Tuning a nanobody against a single-stranded DNA-binding protein

The target is a single-stranded DNA-binding protein from the Terrabacteria group.

Target sequence, numbered from its first residue: MAVRGLNKVFLIGNLGADPEMRYTPSGRAVTTFRLAVSRTWKDPNTGEQQQDTQWFRVVAWAQLAEICNRYLSRGRQVFVEGRLQTRSWEGQDGTRRYVTEVVAQDVVLLGAAPAVAEELPAIDLGVPPEEGLEEEEELPF

Starting nanobody, also numbered sequentially: QVQLQESGGGLVQAGGSLRLSCAASGSPVSENIVTWYRQAPGKQREWVATMLRSGMILYASSVEGRFTLSRDNAKNTVYLQMNSLKPEDTAVYYCNLLRDVRMYWGQGTQVTVSS

Co-folded model of the target and the binder:
Amino acid sequence: MAVRGLNKVFLIGNLGADPEMRYTPSGRAVTTFRLAVSRTWKDPNTGEQQQDTQWFRVVAWAQLAEICNRYLSRGRQVFVEGRLQTRSWEGQDGTRRYVTEVVAQDVVLLGAAPAVAEELPAIDLGVPPEEGLEEEEELPF
Amino acid sequence: QVQLQESGGGLVQAGGSLRLSCAASGSPVSENIVTWYRQAPGKQREWVATMLRSGMILYASSVEGRFTLSRDNAKNTVYLQMNSLKPEDTAVYYCNLLRDVRMYWGQGTQVTVSS
């Protein structure tokens, strides 16, 4: 019996550094960046303002990767809609390592845009390689 | 199965206008990031415009102010209105949809701008 769940994340935060874009061996663009999401509250005992910052690794693919790489930069505020994905690998010491990333499905560029420093990188127009695992994970509507 | 059908290309004199259409089936355009690219013979593919799912639209500097990207959710169709066309706009124009990590391409439509 197939069971379907909900995997959705919404973040508003600021980039800690410029995004980094690469291409996979199959030629797909991928951009990663770290997003700082802060919350602030008043300490009930002291009355002092407190702040906690959580960092999220965001991964964007394909055309979204290109847009993120072109328009985001350190300090830029962005809204990210995505899903969580945990991946693992075996480290050189033999231990299983894990990272949880937000796979971005959409973004909204917030605040004033910094000056655009680069054009969008050229991308081969060929049919993108199929990545069956990710296609199998997409939920139908 | 997602399919894209581009149309609206053709031959036009410089200064003229064309409206390209990208009709989608199998996925709502409102749930996709929509991008137009173009490629002239012997040149690398060039990004033209992107509409994010929120409706935010971004244009390449070479076309900003002249091209307008829009979407009609009821017809499941995306439009690229191209005004004040220049010979440098001559290219095959491609529509692309991205939903999550899956992308879909149209076959392209030729736009030729004569001087």

Every structure and every binding result described here was computed, not measured, so experiments might show something different.

The first variant carried two mutations, T50W in CDR2 and M103F in CDR3, with the starting design as the reference. T50 rested against the target's I67, and M103 lay against the target's A62 and Q63. The T50W and M103F variant's predicted binding to the target fell far short of the reference, which stayed in place. The model did not settle on a dependable placement for the variant, so there were no new contacts to read. Both mutations put a large aromatic ring where a smaller side chain had fitted, and crowding is a plausible cause, though the pair cannot be separated.

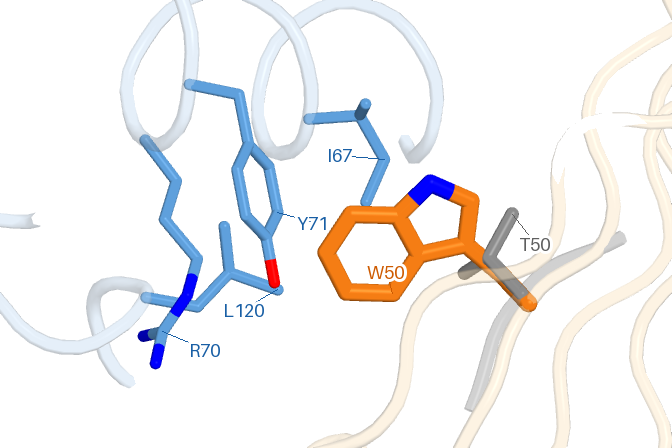
T50W, with the old side chain in gray, the new one in orange and the target's I67, R70, Y71 and L120 in blue, laid onto the earlier design's pose. Each close-up shows one of several predicted models, with close polar atoms joined by dashes; the text follows the consensus of the predictions, so the two can differ.

The next variant paired S54R in CDR2 with V101I in CDR3. S54 held the target's D106 through a backbone hydrogen bond. V101 made a backbone hydrogen bond to the target's R28 and sat against its W61. With S54R and V101I made together, predicted binding to the target went up, and this variant became the reference. R54 kept the backbone bond and added salt bridges to the target's E81 and D106, while also lying against F79, E81 and V108. I101 kept both of the valine's contacts and reached the target's E135 as well. A positive charge facing two acids probably helped, but the run does not show how much each mutation contributed.

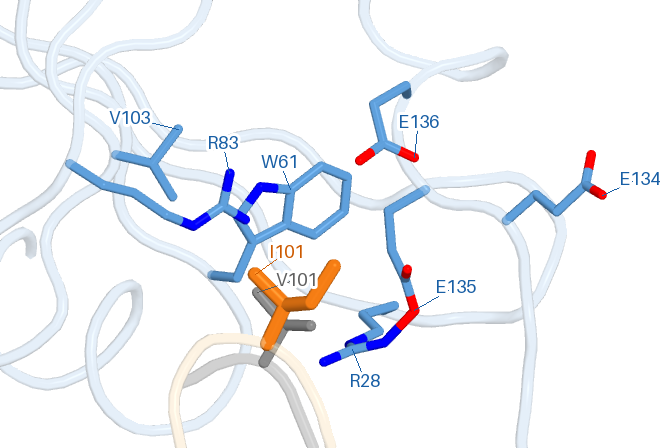
V101I beside the target's R28, W61, R83, V103, E134, E135 and E136.

Two smaller or more polar side chains came next: I33A in CDR1 and T50N in CDR2. In the reference, I33 covered the target's L64 and T50 touched its I67. Swapping in I33A and T50N was predicted to leave the nanobody a far weaker binder of the target, so the reference was kept. Again the model gave no reliable pose. Alanine offers less greasy surface than isoleucine, and asparagine is a poor match for I67, so lost hydrophobic contact may be part of the reason.

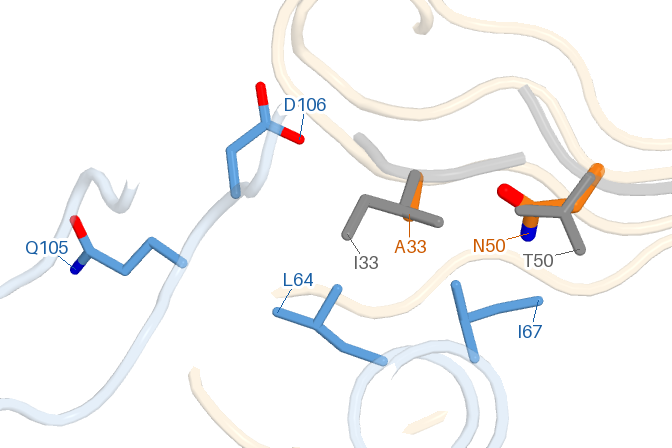
I33A and T50N near the target's L64, I67, Q105 and D106, laid onto the earlier design's pose.

L52R in CDR2 was then combined with I101W in CDR3. L52 sat against the target's V107, while I101 held R28 through its backbone and touched W61 and E135. For L52R with I101W, predicted binding to the target was far lower, and the reference did not change. No trustworthy arrangement of the complex emerged. Arginine brings a charge to a spot that had matched leucine with valine, which may have hurt, but the much larger tryptophan at 101 could equally be responsible.

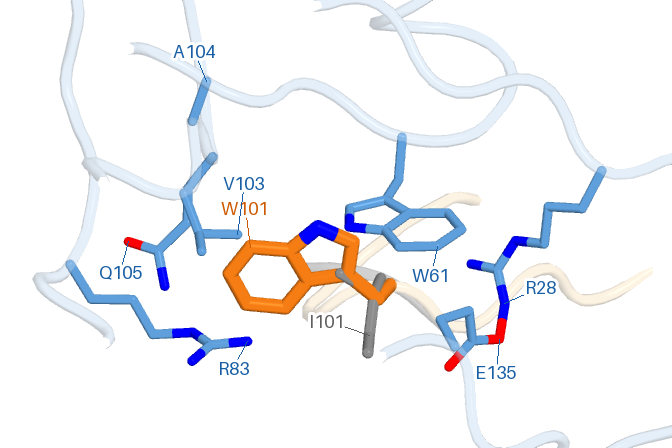
I101W near the target's R28, W61, R83, V103, A104, Q105 and E135, laid onto the earlier design's pose.

The following variant had a single mutation, R102N in CDR3. R102 made only slight contact with the target's R28. Predicted affinity for the target following R102N, with the reference as the comparison, increased by a large margin, and N102 was carried forward. The asparagine itself made no lasting contact. Elsewhere, the binder's D100 gained a hydrogen bond to the target's Q105, while M103 lost its contacts with A62 and Q63. Removing one positive charge from the neighborhood of another may have helped, but the contacts do not account for so large a gain.

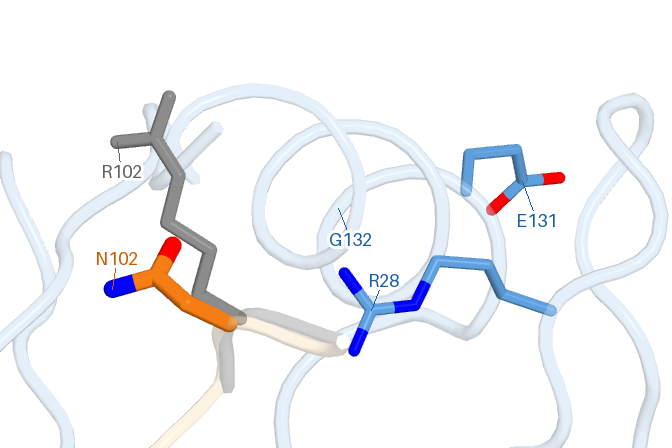
R102N near the target's R28, E131 and G132.

R53S, in CDR2, was also tested alone. R53 formed a salt bridge with the target's E81, lay against D106 and bonded to D106 through its backbone, although it also sat close to the like-charged K8. Of the two, the reference and the R53S variant, the better predicted binder of the target was the reference, by a wide margin, so R53 stayed. S53 kept the backbone bond and added a side-chain hydrogen bond to D106, but it could not replace the salt bridge to E81. The binder's R54 also lost its salt bridge to D106, and D100 its bond to Q105. The loss of charge pairing is the likeliest reason.

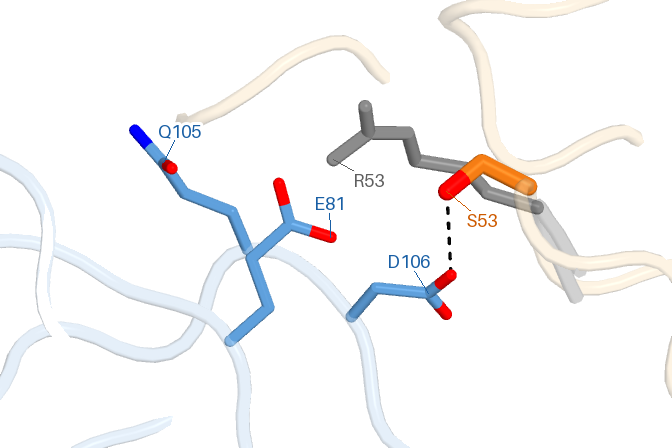
R53S near the target's E81, Q105 and D106.

Three mutations were then made at once: R54K and L58R in CDR2, and I101Q in CDR3. R54 bridged to the target's E81 and D106, L58 was surrounded by I67, Y71 and L109, and I101 held R28 and touched W61. The triple variant's predicted binding to the target was far below that of the reference, which was retained. The model found no convincing pose. The most suspect change is L58R, since it sets a charge among largely hydrophobic neighbors, but the result belongs to all three mutations.

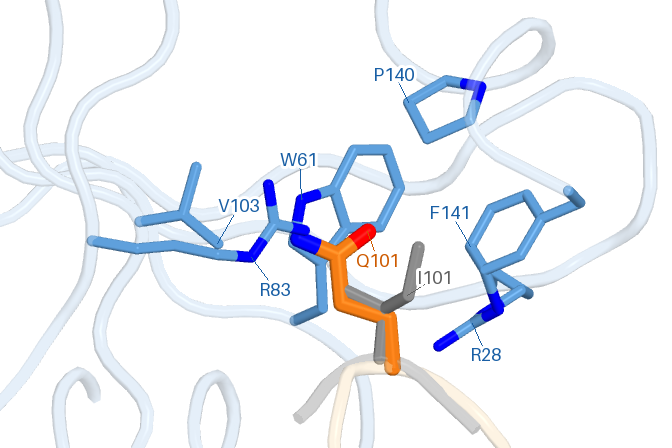
I101Q near the target's R28, W61, R83, V103, P140 and F141, laid onto the earlier design's pose.

I33W in CDR1 was next, together with Y59L at the end of CDR2. I33 covered the target's L64, and Y59 only grazed Y71. With I33W and Y59L in place, predicted binding to the target went down sharply, and the reference held. W33 still met L64 and gained both contact and a hydrogen bond with D106, whereas L59 made no lasting contact. The whole binder had taken a different pose, so new local contacts did not mean a better complex. The bulk of tryptophan may have forced the shift.

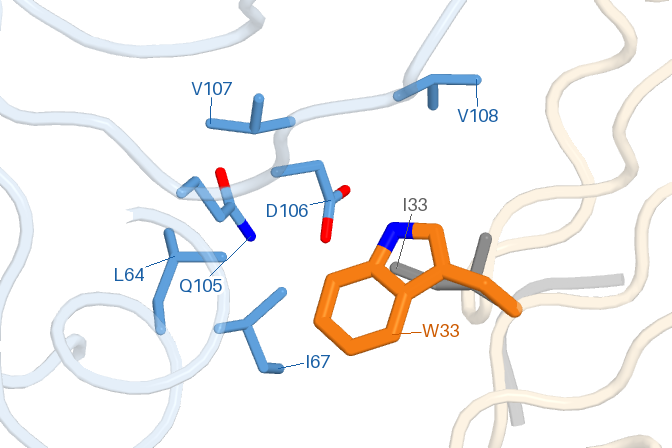
I33W near the target's L64, I67, Q105, D106, V107 and V108, with the old binder laid onto the new pose.

Another triple variant combined M56R and Y59I in CDR2 with L98I in CDR3. M56 lay against the target's V108 and L109, Y59 was at the edge near Y71, and L98 touched A62 and L64. Swapping in these three was predicted to leave the nanobody a weaker binder of the target, and the reference was unchanged. The pose moved here too: R56 now met F10, I98 met I67 and Y71, and I59 touched nothing consistently. Replacing methionine with a charged residue beside valine and leucine is a plausible weakness, but no single mutation can be blamed.

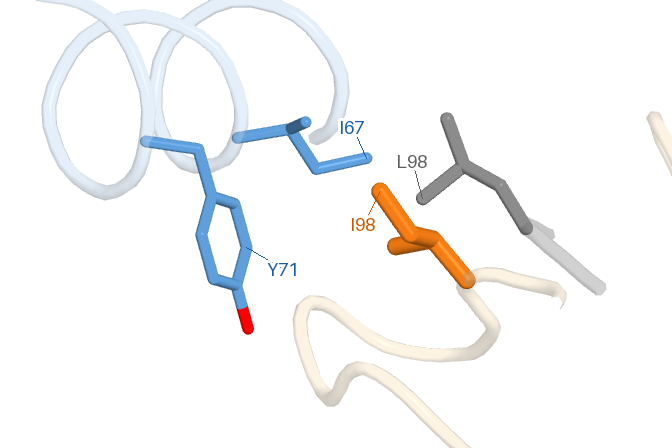
L98I near the target's I67 and Y71, with the old binder laid onto the new pose.

L58R returned in the next variant, this time with I101L. The reference still had L58 among the target's I67, Y71 and L109, and I101 on R28 and W61. For L58R with I101L, predicted binding to the target was much lower, and neither mutation was kept. There was no dependable pose to examine. The charge at 58 is again a reasonable suspect, although the change at 101 came with it.

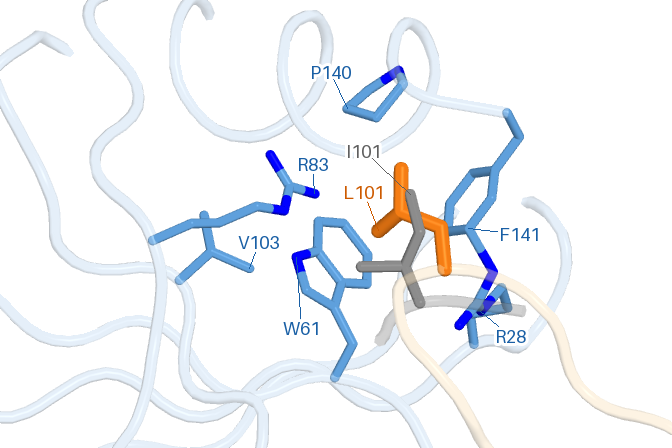
I101L near the target's R28, W61, R83, V103, P140 and F141, laid onto the earlier design's pose.

I101F was made alone, replacing the isoleucine that bonded to the target's R28 through its backbone and rested on W61. Predicted affinity for the target following I101F, with the reference as the comparison, decreased greatly, so I101 remained. F101 still touched W61 and added E135 and E136, but the backbone bond to R28 was gone. Elsewhere, Y37 lost its bond to E66 and R54 its salt bridge to D106. The larger ring probably disturbed the loop, costing more than its extra contacts returned.

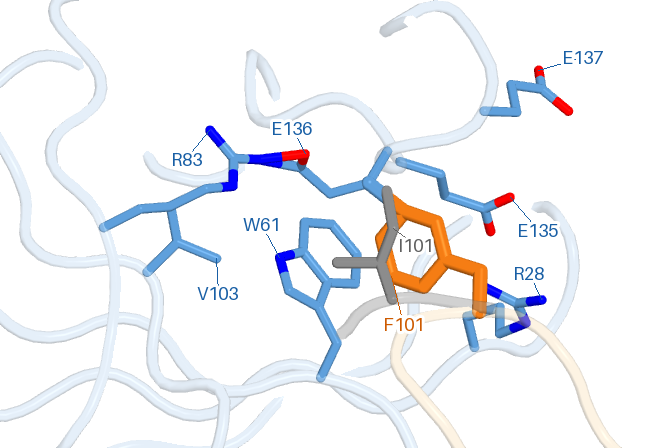
I101F near the target's R28, W61, R83, V103, E135, E136 and E137.

Three mutations followed together: R53K and L58F in CDR2, and M103E in CDR3. R53 paired with the target's E81 and held D106, L58 sat among I67, Y71 and L109, and M103 had only light contact with R28, A62 and Q63. Of the two, the reference and this triple variant, the better predicted binder of the target was the variant, which became the new reference. K53 kept the salt bridge and the D106 contacts, F58 kept all three hydrophobic neighbors, and E103 formed a salt bridge with R28 while touching A62. That new charge pair is an attractive explanation, but the mutations were not tested apart.

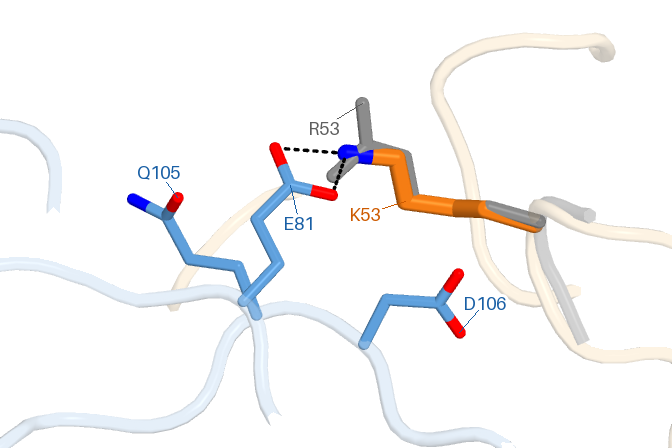
R53K near the target's E81, Q105 and D106.

L52N in CDR2 was then joined with I101L in CDR3. L52 sat against the target's V107, and I101 made its usual contacts with R28 and W61. The L52N and I101L variant's predicted binding to the target was far poorer than the reference's, and the reference stood. N52 bonded to D106 and to the backbone of V107, while L101 touched W61 and F141 but lost the bond to R28. The binder's E103 also lost its salt bridge to R28, and D100 its bond to Q105. The new polar contacts at 52 evidently did not make up for these losses.

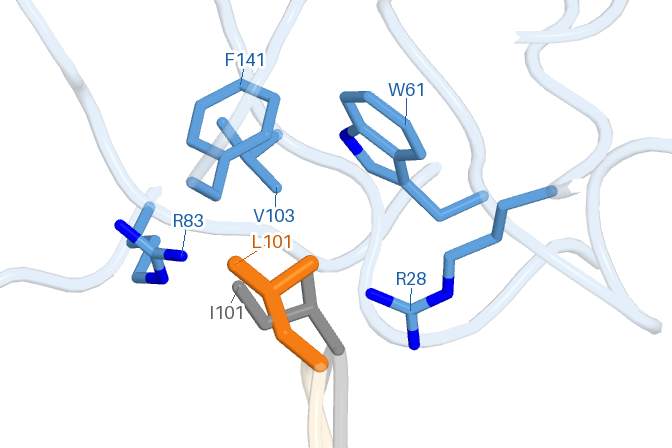
I101L near the target's R28, W61, R83, V103 and F141.

I33V was a single, conservative mutation in CDR1, at the residue covering the target's L64. With I33V, predicted binding to the target stayed about the same, and the reference kept its isoleucine. V33 made only marginal contact, near Q105, while the binder's L52 moved onto L64. That substitution may explain why the slightly smaller side chain cost so little.

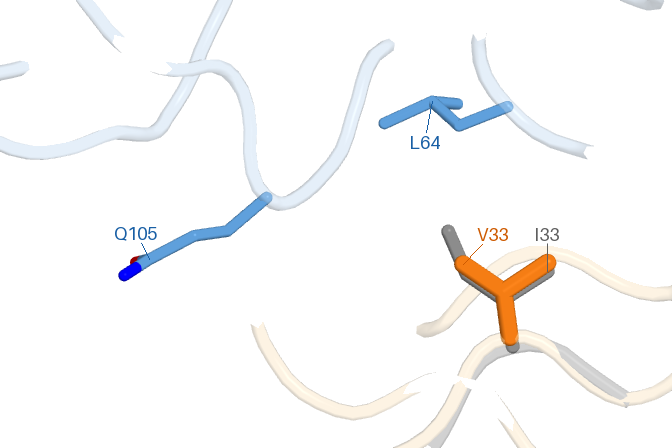
I33V near the target's L64 and Q105.

The last variant combined F58I in CDR2 with D100E in CDR3. F58 touched the target's I67, Y71 and L109, and D100 had a salt bridge to R83 and a hydrogen bond to Q105. Swapping in F58I and D100E was predicted to leave the nanobody a weaker binder of the target, so neither was adopted. E100 kept both polar bonds and added contact with V103 and Q105, but I58 lost L109, and the binder's W47 lost R70. The smaller side chain at 58 may therefore be the weak point, though the pairing leaves this open.

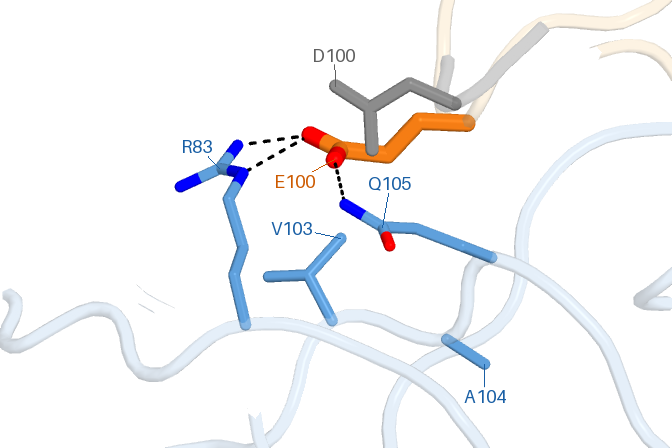
D100E near the target's R83, V103, A104 and Q105.

The best design overall was the variant with R53K, L58F and M103E, built on S54R, V101I and R102N. Its predicted binding was far stronger than that of the starting nanobody.

Final nanobody sequence: QVQLQESGGGLVQAGGSLRLSCAASGSPVSENIVTWYRQAPGKQREWVATMLKRGMIFYASSVEGRFTLSRDNAKNTVYLQMNSLKPEDTAVYYCNLLRDINEYWGQGTQVTVSS

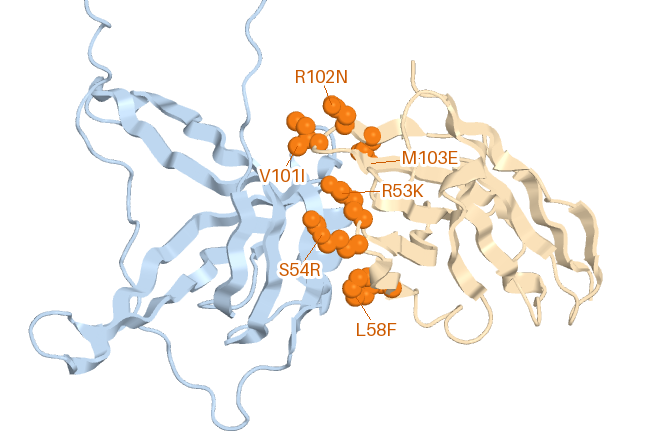
The whole final complex, with the target in pale blue, the binder in pale orange and the side chains that differ from the start as orange spheres.

The predictions favor a binder that matches both the greasy and the charged parts of this target. Position 58 wants an uncharged hydrophobic side chain against I67, Y71 and L109: leucine and phenylalanine both served, while arginine appeared only in much weaker variants. Position 53 wants a positive charge for E81, since lysine was accepted and serine alone was costly. Arginine at 54 can pair with E81 and D106, and an acid at 100 can pair with R83. Glutamate at 103 can do the same with R28, though its own share of the gain is unknown.

Position 101 favors valine or isoleucine, which keep the backbone bond to R28. Phenylalanine alone was much worse there, and leucine, tryptophan and glutamine all appeared in much weaker combinations. Position 33 accepts isoleucine or valine, while alanine and tryptophan fared badly in company. Leucine at 52 and threonine at 50 are best left alone, because every variant that changed them did much worse, always with a second mutation present. At 102, asparagine was strongly preferred to arginine, for reasons the contacts do not settle. What to avoid, on this evidence, is charge among the hydrophobic contacts, oversized side chains in tight places, and the assumption that a new contact means better binding.